# Shaping a minibinder against a WhiB family regulator

The surface covered by this binder combined a patch of tryptophan, phenylalanine and leucine side chains with loops offering charges and exposed backbone. It belonged to a WhiB family transcriptional regulator from Nonomuraea.

Target sequence: MATPDWGWTDWAACRGQDLVLFFGPAGEKQNEKRHREARAVAICDRCPVKLKCRQTAFVLKQDEGVWGGLGEEERKTKRRTWVKAMARQRVRAAV

Starting minibinder, 87 residues: NLTKEEKALFKKLVKSAKKMTKNQLEILSGGKATKKSLKEIDKFFDENEDAYKKAVKKYKKNKNSILDVMADYMKIGDSVINKILKQ

The two are predicted to dock like this:
């Protein structure tokens, strides 16, 4: 059984950043969440492993935090699209 | 020392690691993970508390990313998945 490869985290742009920037504090209001997530996304947009991070969160259904340049709500929505795309790929591969 | 916010977040990360491990087992088993095997994942994480506490200490010492902590937690997940799939 292959062990998941998490070695890509060595190159992540979020390294050294405050923990709370990406996962938010307790009791956070919606406005505060939007501004905090925008700041985290800006860091992810410069991240050389952004797409690998996003794919990992999609595969393993990570519901919390900013992953791969996506805040919690946007990631939930885009994951639904990604799931449909993966189903189409499985059908094509079966041919 | 962890702040109150950091303690709450690391607790969320362990819960998330359990969930991701269960999803990984479902993928690797072709959707045939049993209720018993999913409970075994929860039990294994609970029994390996020292391992994920070590990951938290490593984060504090090295100022690593939160992704490095999650990667260390998922090593616990790999161990229990391998145990389950050997059965």
């Amino acid at each position: 059984m292959a062990t998941p490869d998490w070695g890509w985290t060595d190159w992540a742009a979020c390294r050294g950043q405050d923990l709370v920037l990406f996962f938010g504090p307790a009791g956070e209001k919606q406005n505060e969440k939007r501004h905090r997530e925008a700041r985290a996304v800006a860091i992810c947009d410069r991240c050389p492993v952004k797409l690998k991070c996003r794919q990992t969160a999609f595969v393993l259904k990570q519901d919390e935090g900013v992953w791969g340049g996506l805040g919690e709500e946007e990631r939930k929505t885009k994951r639904r699209t990604w799931v449909k795309a993966m189903a189409r790929q499985r059908v094509r591969a079966a041919v | 020392n962890l702040t109150k916010e950091e303690k709450a977040l690391f607790k969320k990360l362990v819960k998330s690691a359990k969930k991701m491990t269960k999803n990984q087992l479902e993928i690797l088993s072709g959707g045939k993970a049993t209720k018993k095997s999913l409970k075994e994942i929860d039990k294994f994480f609970d029994e390996n508390e020292d391992a994920y506490k070590k990951a938290v200490k490593k984060y504090k010492k090295n100022k690593n990313s939160i992704l490095d902590v999650m990667a260390d937690y998922m090593k616990i997940g790999d161990s229990v998945i391998n145990k389950i799939l050997k059965q």

The binder's first helix ran across target L19 and F23 and along the target's L60 to E64 stretch. Its third helix lay against target W6, W8 and W67, while the preceding loop met target C14 and R15.

All structures and outcomes here were predicted in silico rather than measured, with binding judged by how a model scored the interface. Each variant was built on the working design, the best up to that point, and compared with it. Swaps always refer to binder residues and were carried forward only where stated.

## S16K/D78N

Binder S16, in helix 1, hydrogen-bonded to target Q62, while D78 in helix 3 grazed target T3. The variant scored below the starting design. It could not be placed reliably on the target, so contacts offered no explanation.

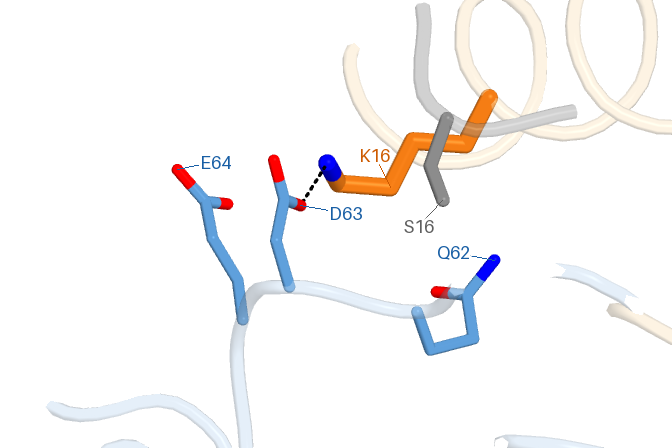
S16K near target Q62, D63 and E64, with the old side chain gray, the new one orange and target residues blue. The close-ups each come from a single predicted structure, whose polar contacts are dashed; the text counts only contacts that most of the models share.

## K12Y/D78E

In helix 1, K12 lay against target E64 and formed a salt bridge with it; binder D78 only brushed target T3. The predicted loss was large, and no dependable binding arrangement emerged. Removing a positive charge beside a glutamate may have hurt, though neither swap was tested alone.

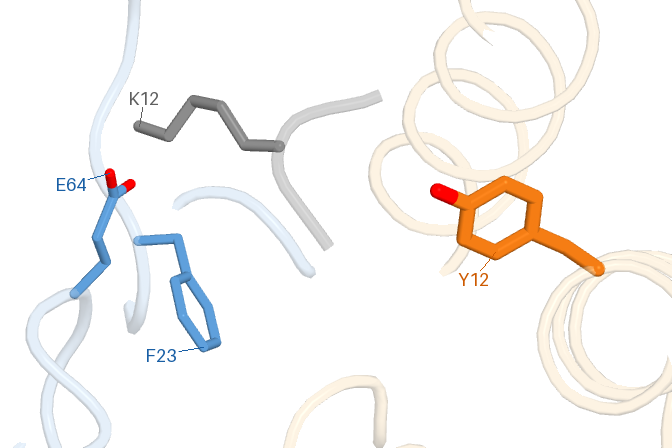
K12Y beside target F23 and E64, with the variant overlaid on the earlier design's pose.

## E6K/L9V/L67K

Binder E6 scarcely reached target L19, L9 rested on target L19 and F23, and L67 sat among target W8, T9, C14 and W67. Predicted affinity was essentially unchanged. Binder K6 remained peripheral, V9 added target V20, and K67 kept the leucine's partners while reaching target C53 and hydrogen-bonding to the backbone of target V66. Lysine's long hydrocarbon stem may have stood in for leucine.

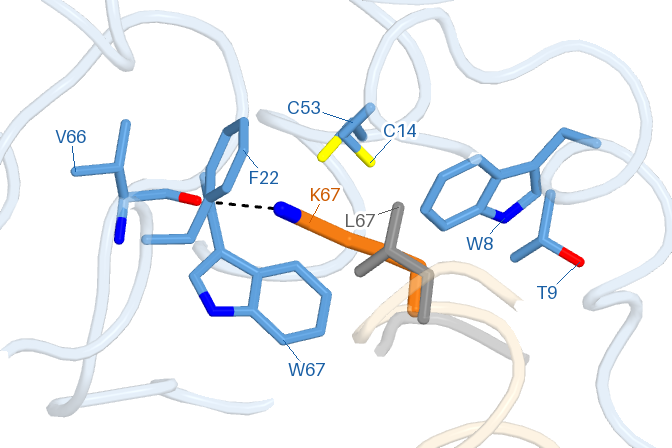
L67K among target W8, T9, C14, V66 and W67.

## S16D/S65W/M70L

Binder S16 bonded to target Q62, the loop residue S65 touched target C14 and R15, and M70 in helix 3 lay on target W6 and W67. This variant was far inferior by the score. Its placement was too uncertain to interpret, although crowding by the bulky tryptophan was one possibility.

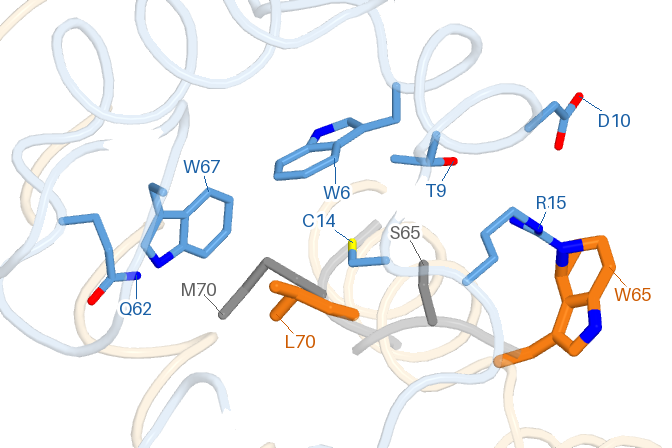
S65W and M70L with target W6, C14, R15 and W67.

## N23Q/V56F

N23 in helix 1 hydrogen-bonded to the backbone of target L60 and leaned on target K61, whereas V56 in helix 2 had no lasting contact. The pair brought a predicted gain and entered the working design. The longer Q23 bonded to the backbone of target V59, and binder F56 reached target L19 as binder F10 left it. Either the shifted bond or the new aromatic packing could have helped.

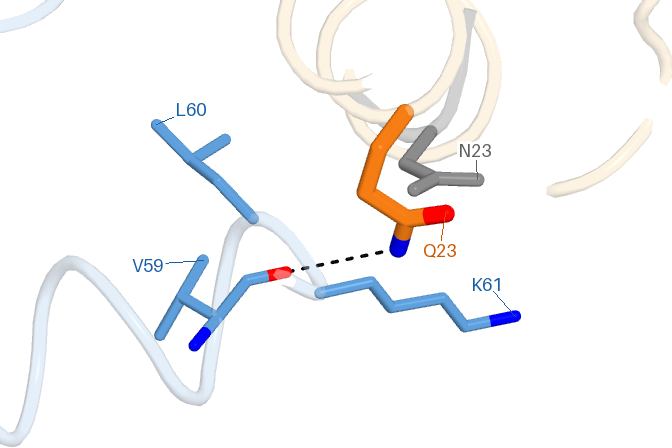
N23Q alongside target V59, L60 and K61.

## Q24V/K63G

Q24 in helix 1 touched target A2 and bonded to its backbone, while the binder's loop residue K63 skimmed target G16. Predicted affinity was higher, and both swaps were kept. Binder V24 found nonpolar partners in target P4 and L60, and G63 made a backbone-to-backbone hydrogen bond with target G16. Closer seating of the loop plausibly contributed.

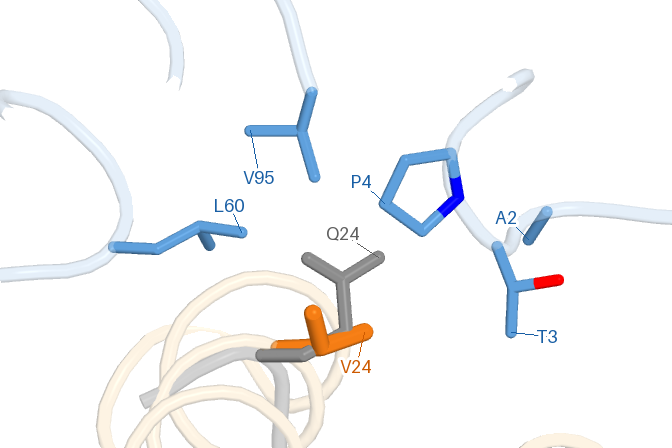
Q24V near target A2, T3, P4 and L60.

## S65M/I66V

Binder S65 lay against target C14 and R15, and I66, at the start of helix 3, covered target L19, F22 and F23. The result was a predicted loss. Methionine retained the serine's partners, but the shorter valine no longer reached target F22, perhaps leaving the hydrophobic patch underfilled.

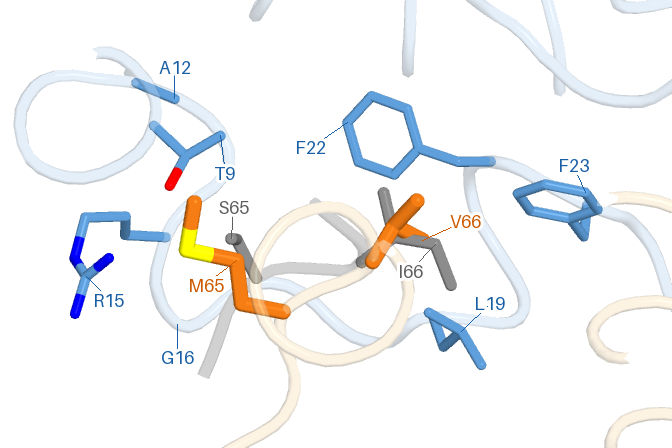
S65M and I66V with target R15, L19, F22 and F23.

## S16Y/K19N/G63S

Binder S16 bonded to target Q62, and G63 to target G16. K19 in helix 1 bonded to the backbone of target K61 and made a salt bridge with target D63. The variant scored below the working design. Binder Y16 spread over target F23, Q62 and E64, and S63 preserved the loop's bond, but N19 had no stable partner. The missing lysine interactions may have outweighed the tyrosine's additions.

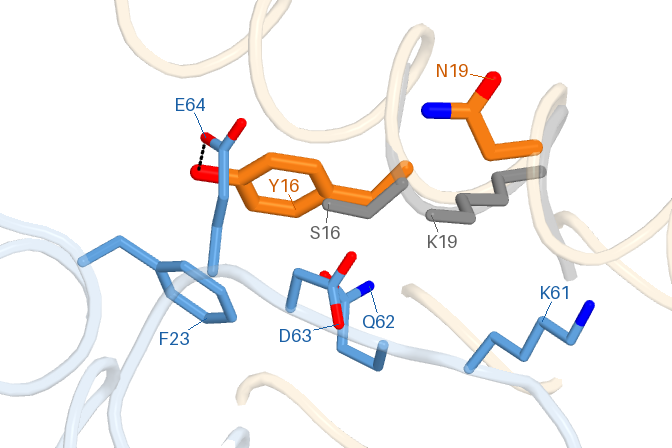
S16Y and K19N facing target F23 and K61 through E64.

## L9I/I81V

L9 in helix 1 contacted target L19 and F23, and I81 in helix 3 met target T3. Predicted affinity was lower. Binder I9 exchanged target F23 for V20, V81 lost its contact, and binder V24 and L28 also came away from their partners. These conservative swaps seem to have disturbed packing well beyond their own sites.

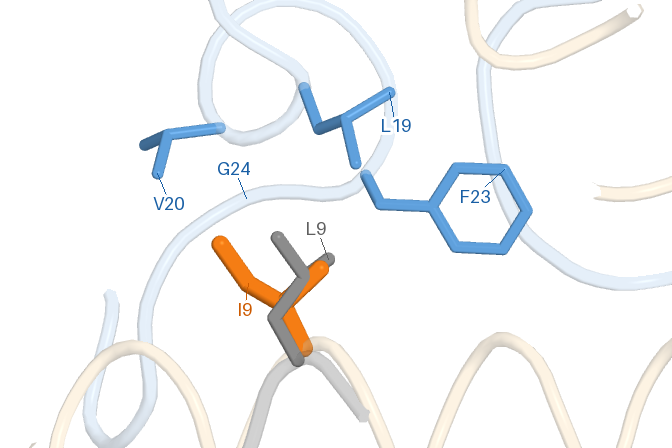
L9I beside target L19, V20 and F23.

## K12I/K15R

By now binder K12 hydrogen-bonded to the backbone of target F23 and G24, while K15, a helical turn along, paired with target E64. The variant was inferior by the score. Arginine preserved the salt bridge, but isoleucine merely rested against target F23 and E64. The likelier cost was at position 12, since isoleucine's side chain cannot donate hydrogen bonds.

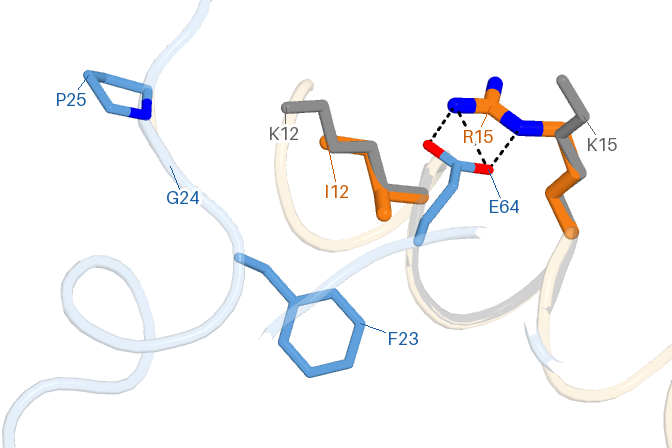
K12I and K15R with target F23, G24 and E64.

## L13N/I27L/N64Q

Binder L13 sat on target F23, I27 lightly touched target V59 and L60, and N64 brushed target G16, Q17 and L19. The variant scored about level with the working design. Binder N13 still met target F23, and the other two positions stayed marginal. Contacts gained and lost elsewhere along helix 1 may have balanced out.

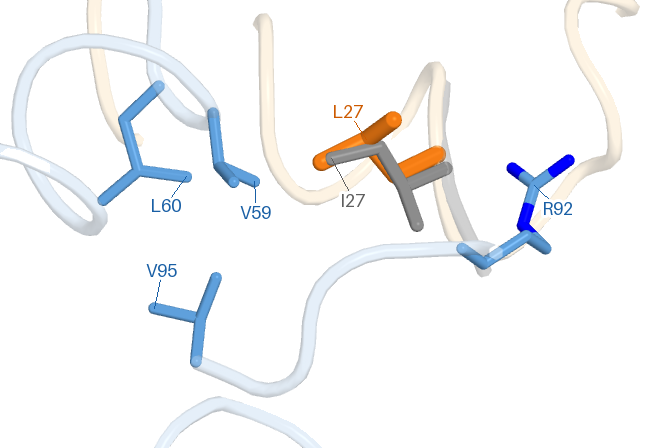
I27L near target V59 and L60.

## L9V/L28M/S65D

Binder L9 lay on target L19 and F23, L28 on target A2 and T3, and S65 on target C14 and R15. Together the swaps gave a predicted loss. Binder D65 formed a salt bridge with target R15 but left target C14, while V9 lost target F23 and M28 only grazed target A2. The new charge pair apparently could not repay the lost packing.

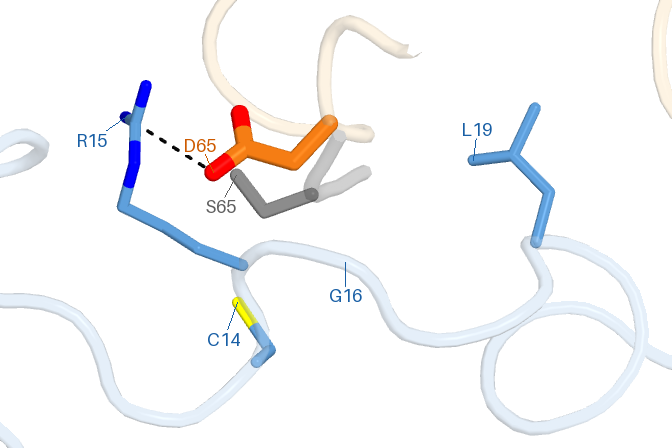
S65D next to target C14, R15 and G16.

## K15E/M20F/N82G

Binder K15 paired with target E64, M20 nestled among target W6, L60, Q62 and W67, and N82 hardly reached target T3. Predicted affinity was much lower. Binder F20 kept the methionine's partners, but E15 and G82 made no lasting contact, and binder K19 let go of target K61. Repulsion between glutamates and a rigid ring displacing helix 1 were both plausible causes.

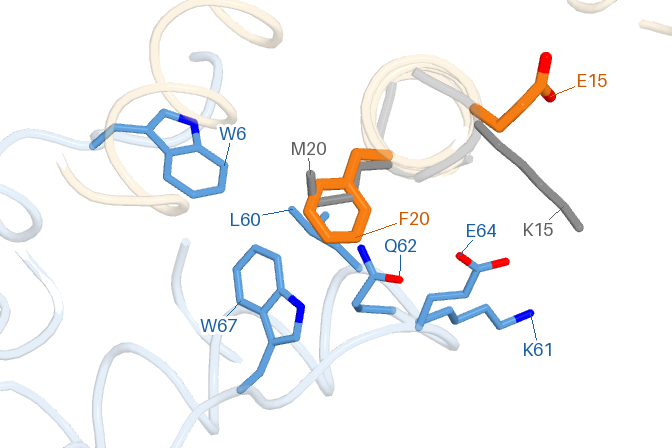
M20F and K15E with target W6, L60, Q62, E64 and W67.

## V24Q/G63R

Binder V24 touched target P4 and L60, and G63 bonded to target G16. There was no appreciable predicted change. The restored Q24 returned to target A2, while R63 kept the backbone pairing with target G16 and also bonded to it through its side chain. That pairing evidently did not require glycine.

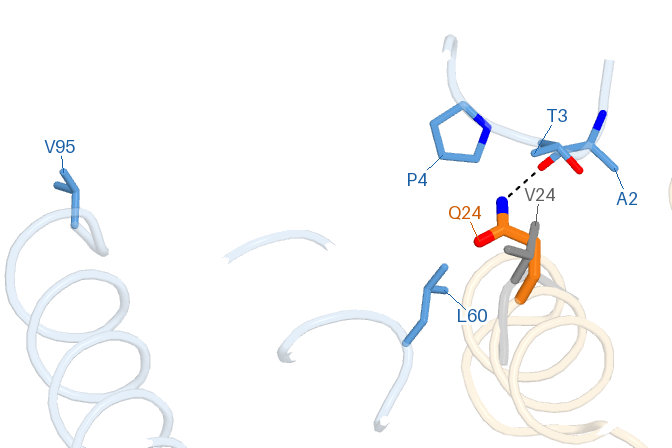
V24Q beside target A2, P4 and L60.

## T3S/I66H/L67P

The binder's T3 had no regular partner. Its I66 covered target L19, F22 and F23, and its L67 met target W8, T9, C14, C53 and W67. The variant scored above the working design and replaced it.

Binder S3 stayed out of contact. H66 kept the isoleucine's partners, added target W67 and hydrogen-bonded to the backbone of target V66, while P67 held the leucine's partners except target C53. Histidine's ability both to pack and to bond may have helped, as may proline's fit to the first turn of a helix.

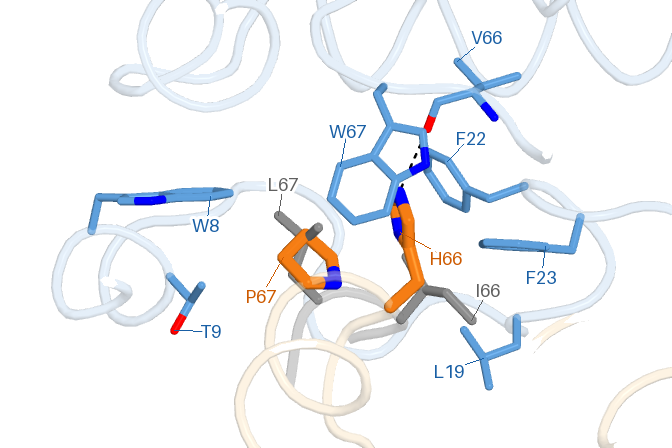
L67P and I66H among target W8, F22, F23, V66 and W67.

## Y59V/A71T

Y59 in helix 2 lay against target L19 and bonded to its backbone; A71 in helix 3 touched target W6. A predicted loss followed. Threonine still met the tryptophan, but valine scarcely reached the leucine, suggesting that tyrosine's length and hydroxyl had been useful.

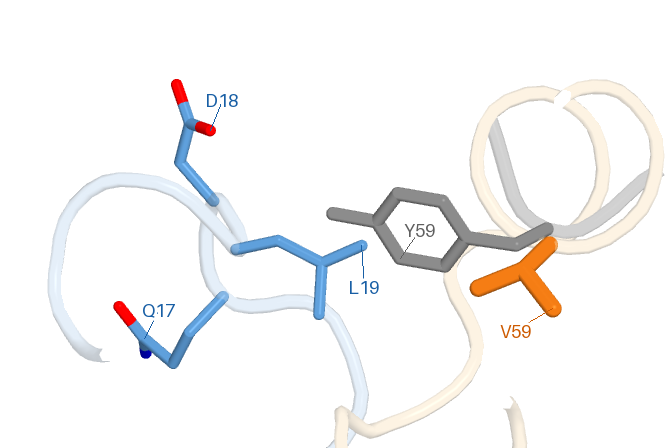
Y59V near target Q17, D18 and L19.

## K19Y/P67K

Binder K19 bonded to the backbone of target K61 and paired with target D63, while P67 sat against target W8, T9, C14 and W67. The variant scored far below the working design. Binder Y19 retained only packing against target K61, and the salt bridge from binder K15 to target E64 also vanished. K67 made the same contacts as in the neutral E6K/L9V/L67K variant. This pointed toward position 19, although removing proline beside binder H66 may also have mattered.

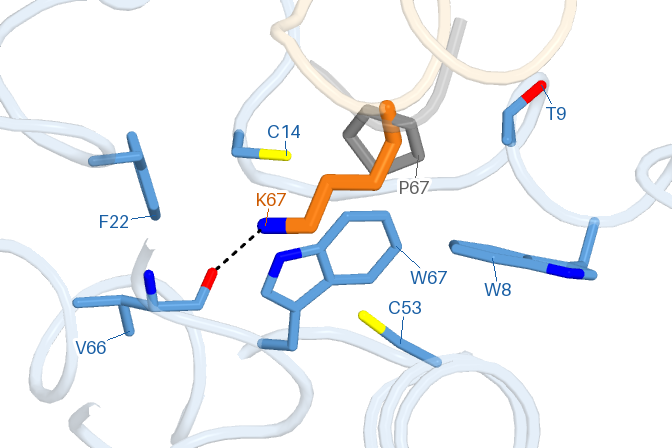
P67K among target W8, T9, C53, V66 and W67.

## Q23N/D68K

Binder Q23 leaned on target L60 and K61, and D68 in helix 3 hydrogen-bonded to target T9 and formed a salt bridge with target R15. Predicted affinity stayed about the same. Binder N23 regained its bond to the backbone of target L60, while K68 simply touched target T9. Either the salt bridge was dispensable or the swaps offset each other.

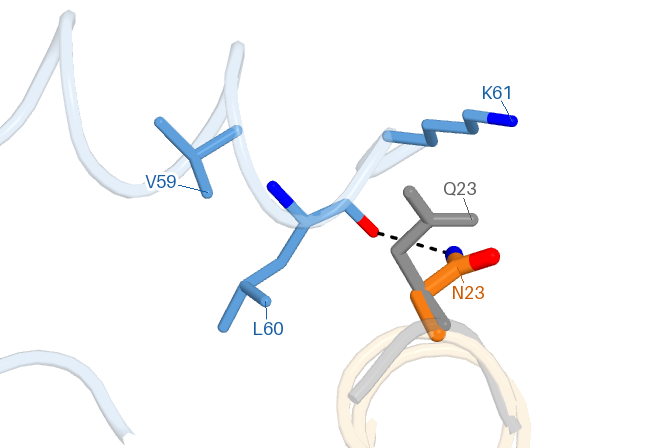
Q23N alongside target V59, L60 and K61.

## T21I/D68E

T21 in helix 1 lacked a consistent contact, and binder D68 engaged target T9 and R15. The variant was superior by the score, and both swaps were kept. Binder I21 remained off the interface, while E68 kept the salt bridge, lost the bond to target T9 and sat near the like-charged target D10. The contacts did not explain the gain, though both new residues generally favor helices more than those they replaced.

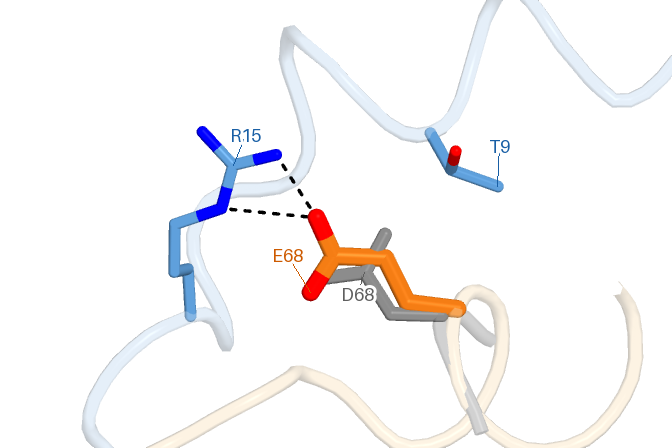
D68E with target T9 and R15.

## The final design

The best design carried T3S/T21I/N23Q/Q24V/V56F/K63G/I66H/L67P/D68E. Its predicted affinity was far higher than that of the start, and its interface was modelled with confidence.

Final sequence: NLSKEEKALFKKLVKSAKKMIKQVLEILSGGKATKKSLKEIDKFFDENEDAYKKAFKKYKKNGNSHPEVMADYMKIGDSVINKILKQ

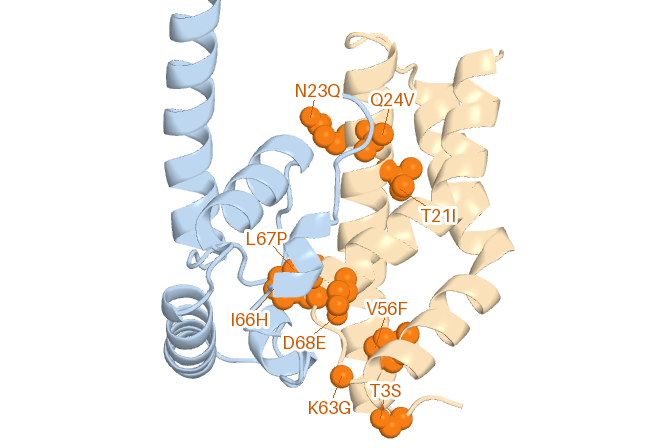
The final complex, with the target pale blue, the binder pale orange and side chains that differ from the start shown as orange spheres.

## What this target wants from a binder

Because swaps came in groups, preferences at single positions remained inferences. Along binder helix 1, the predictions favored lysines: K12 for the backbone of target F23 and G24, K15 for target E64, and K19 for target D63. They also favored a small S16 beside target Q62, L9 on target L19 and F23, and a flexible M20 against target W6 and L60.

In the binder's loop and helix 3, they favored a backbone bond from position 63 to target G16, a small S65, and H66 with P67 against the aromatic patch. Nonpolar binder M70 and A71 covered target W6, and E68 paired with target R15. Binder positions 23, 24 and 63 accepted more than one side chain.

The changes to avoid, by these predictions, were removing the positive charges at binder positions 12, 15 and 19, replacing the serines at 16 and 65 with larger residues, placing phenylalanine at 20, and shrinking 59 or 66 to valine.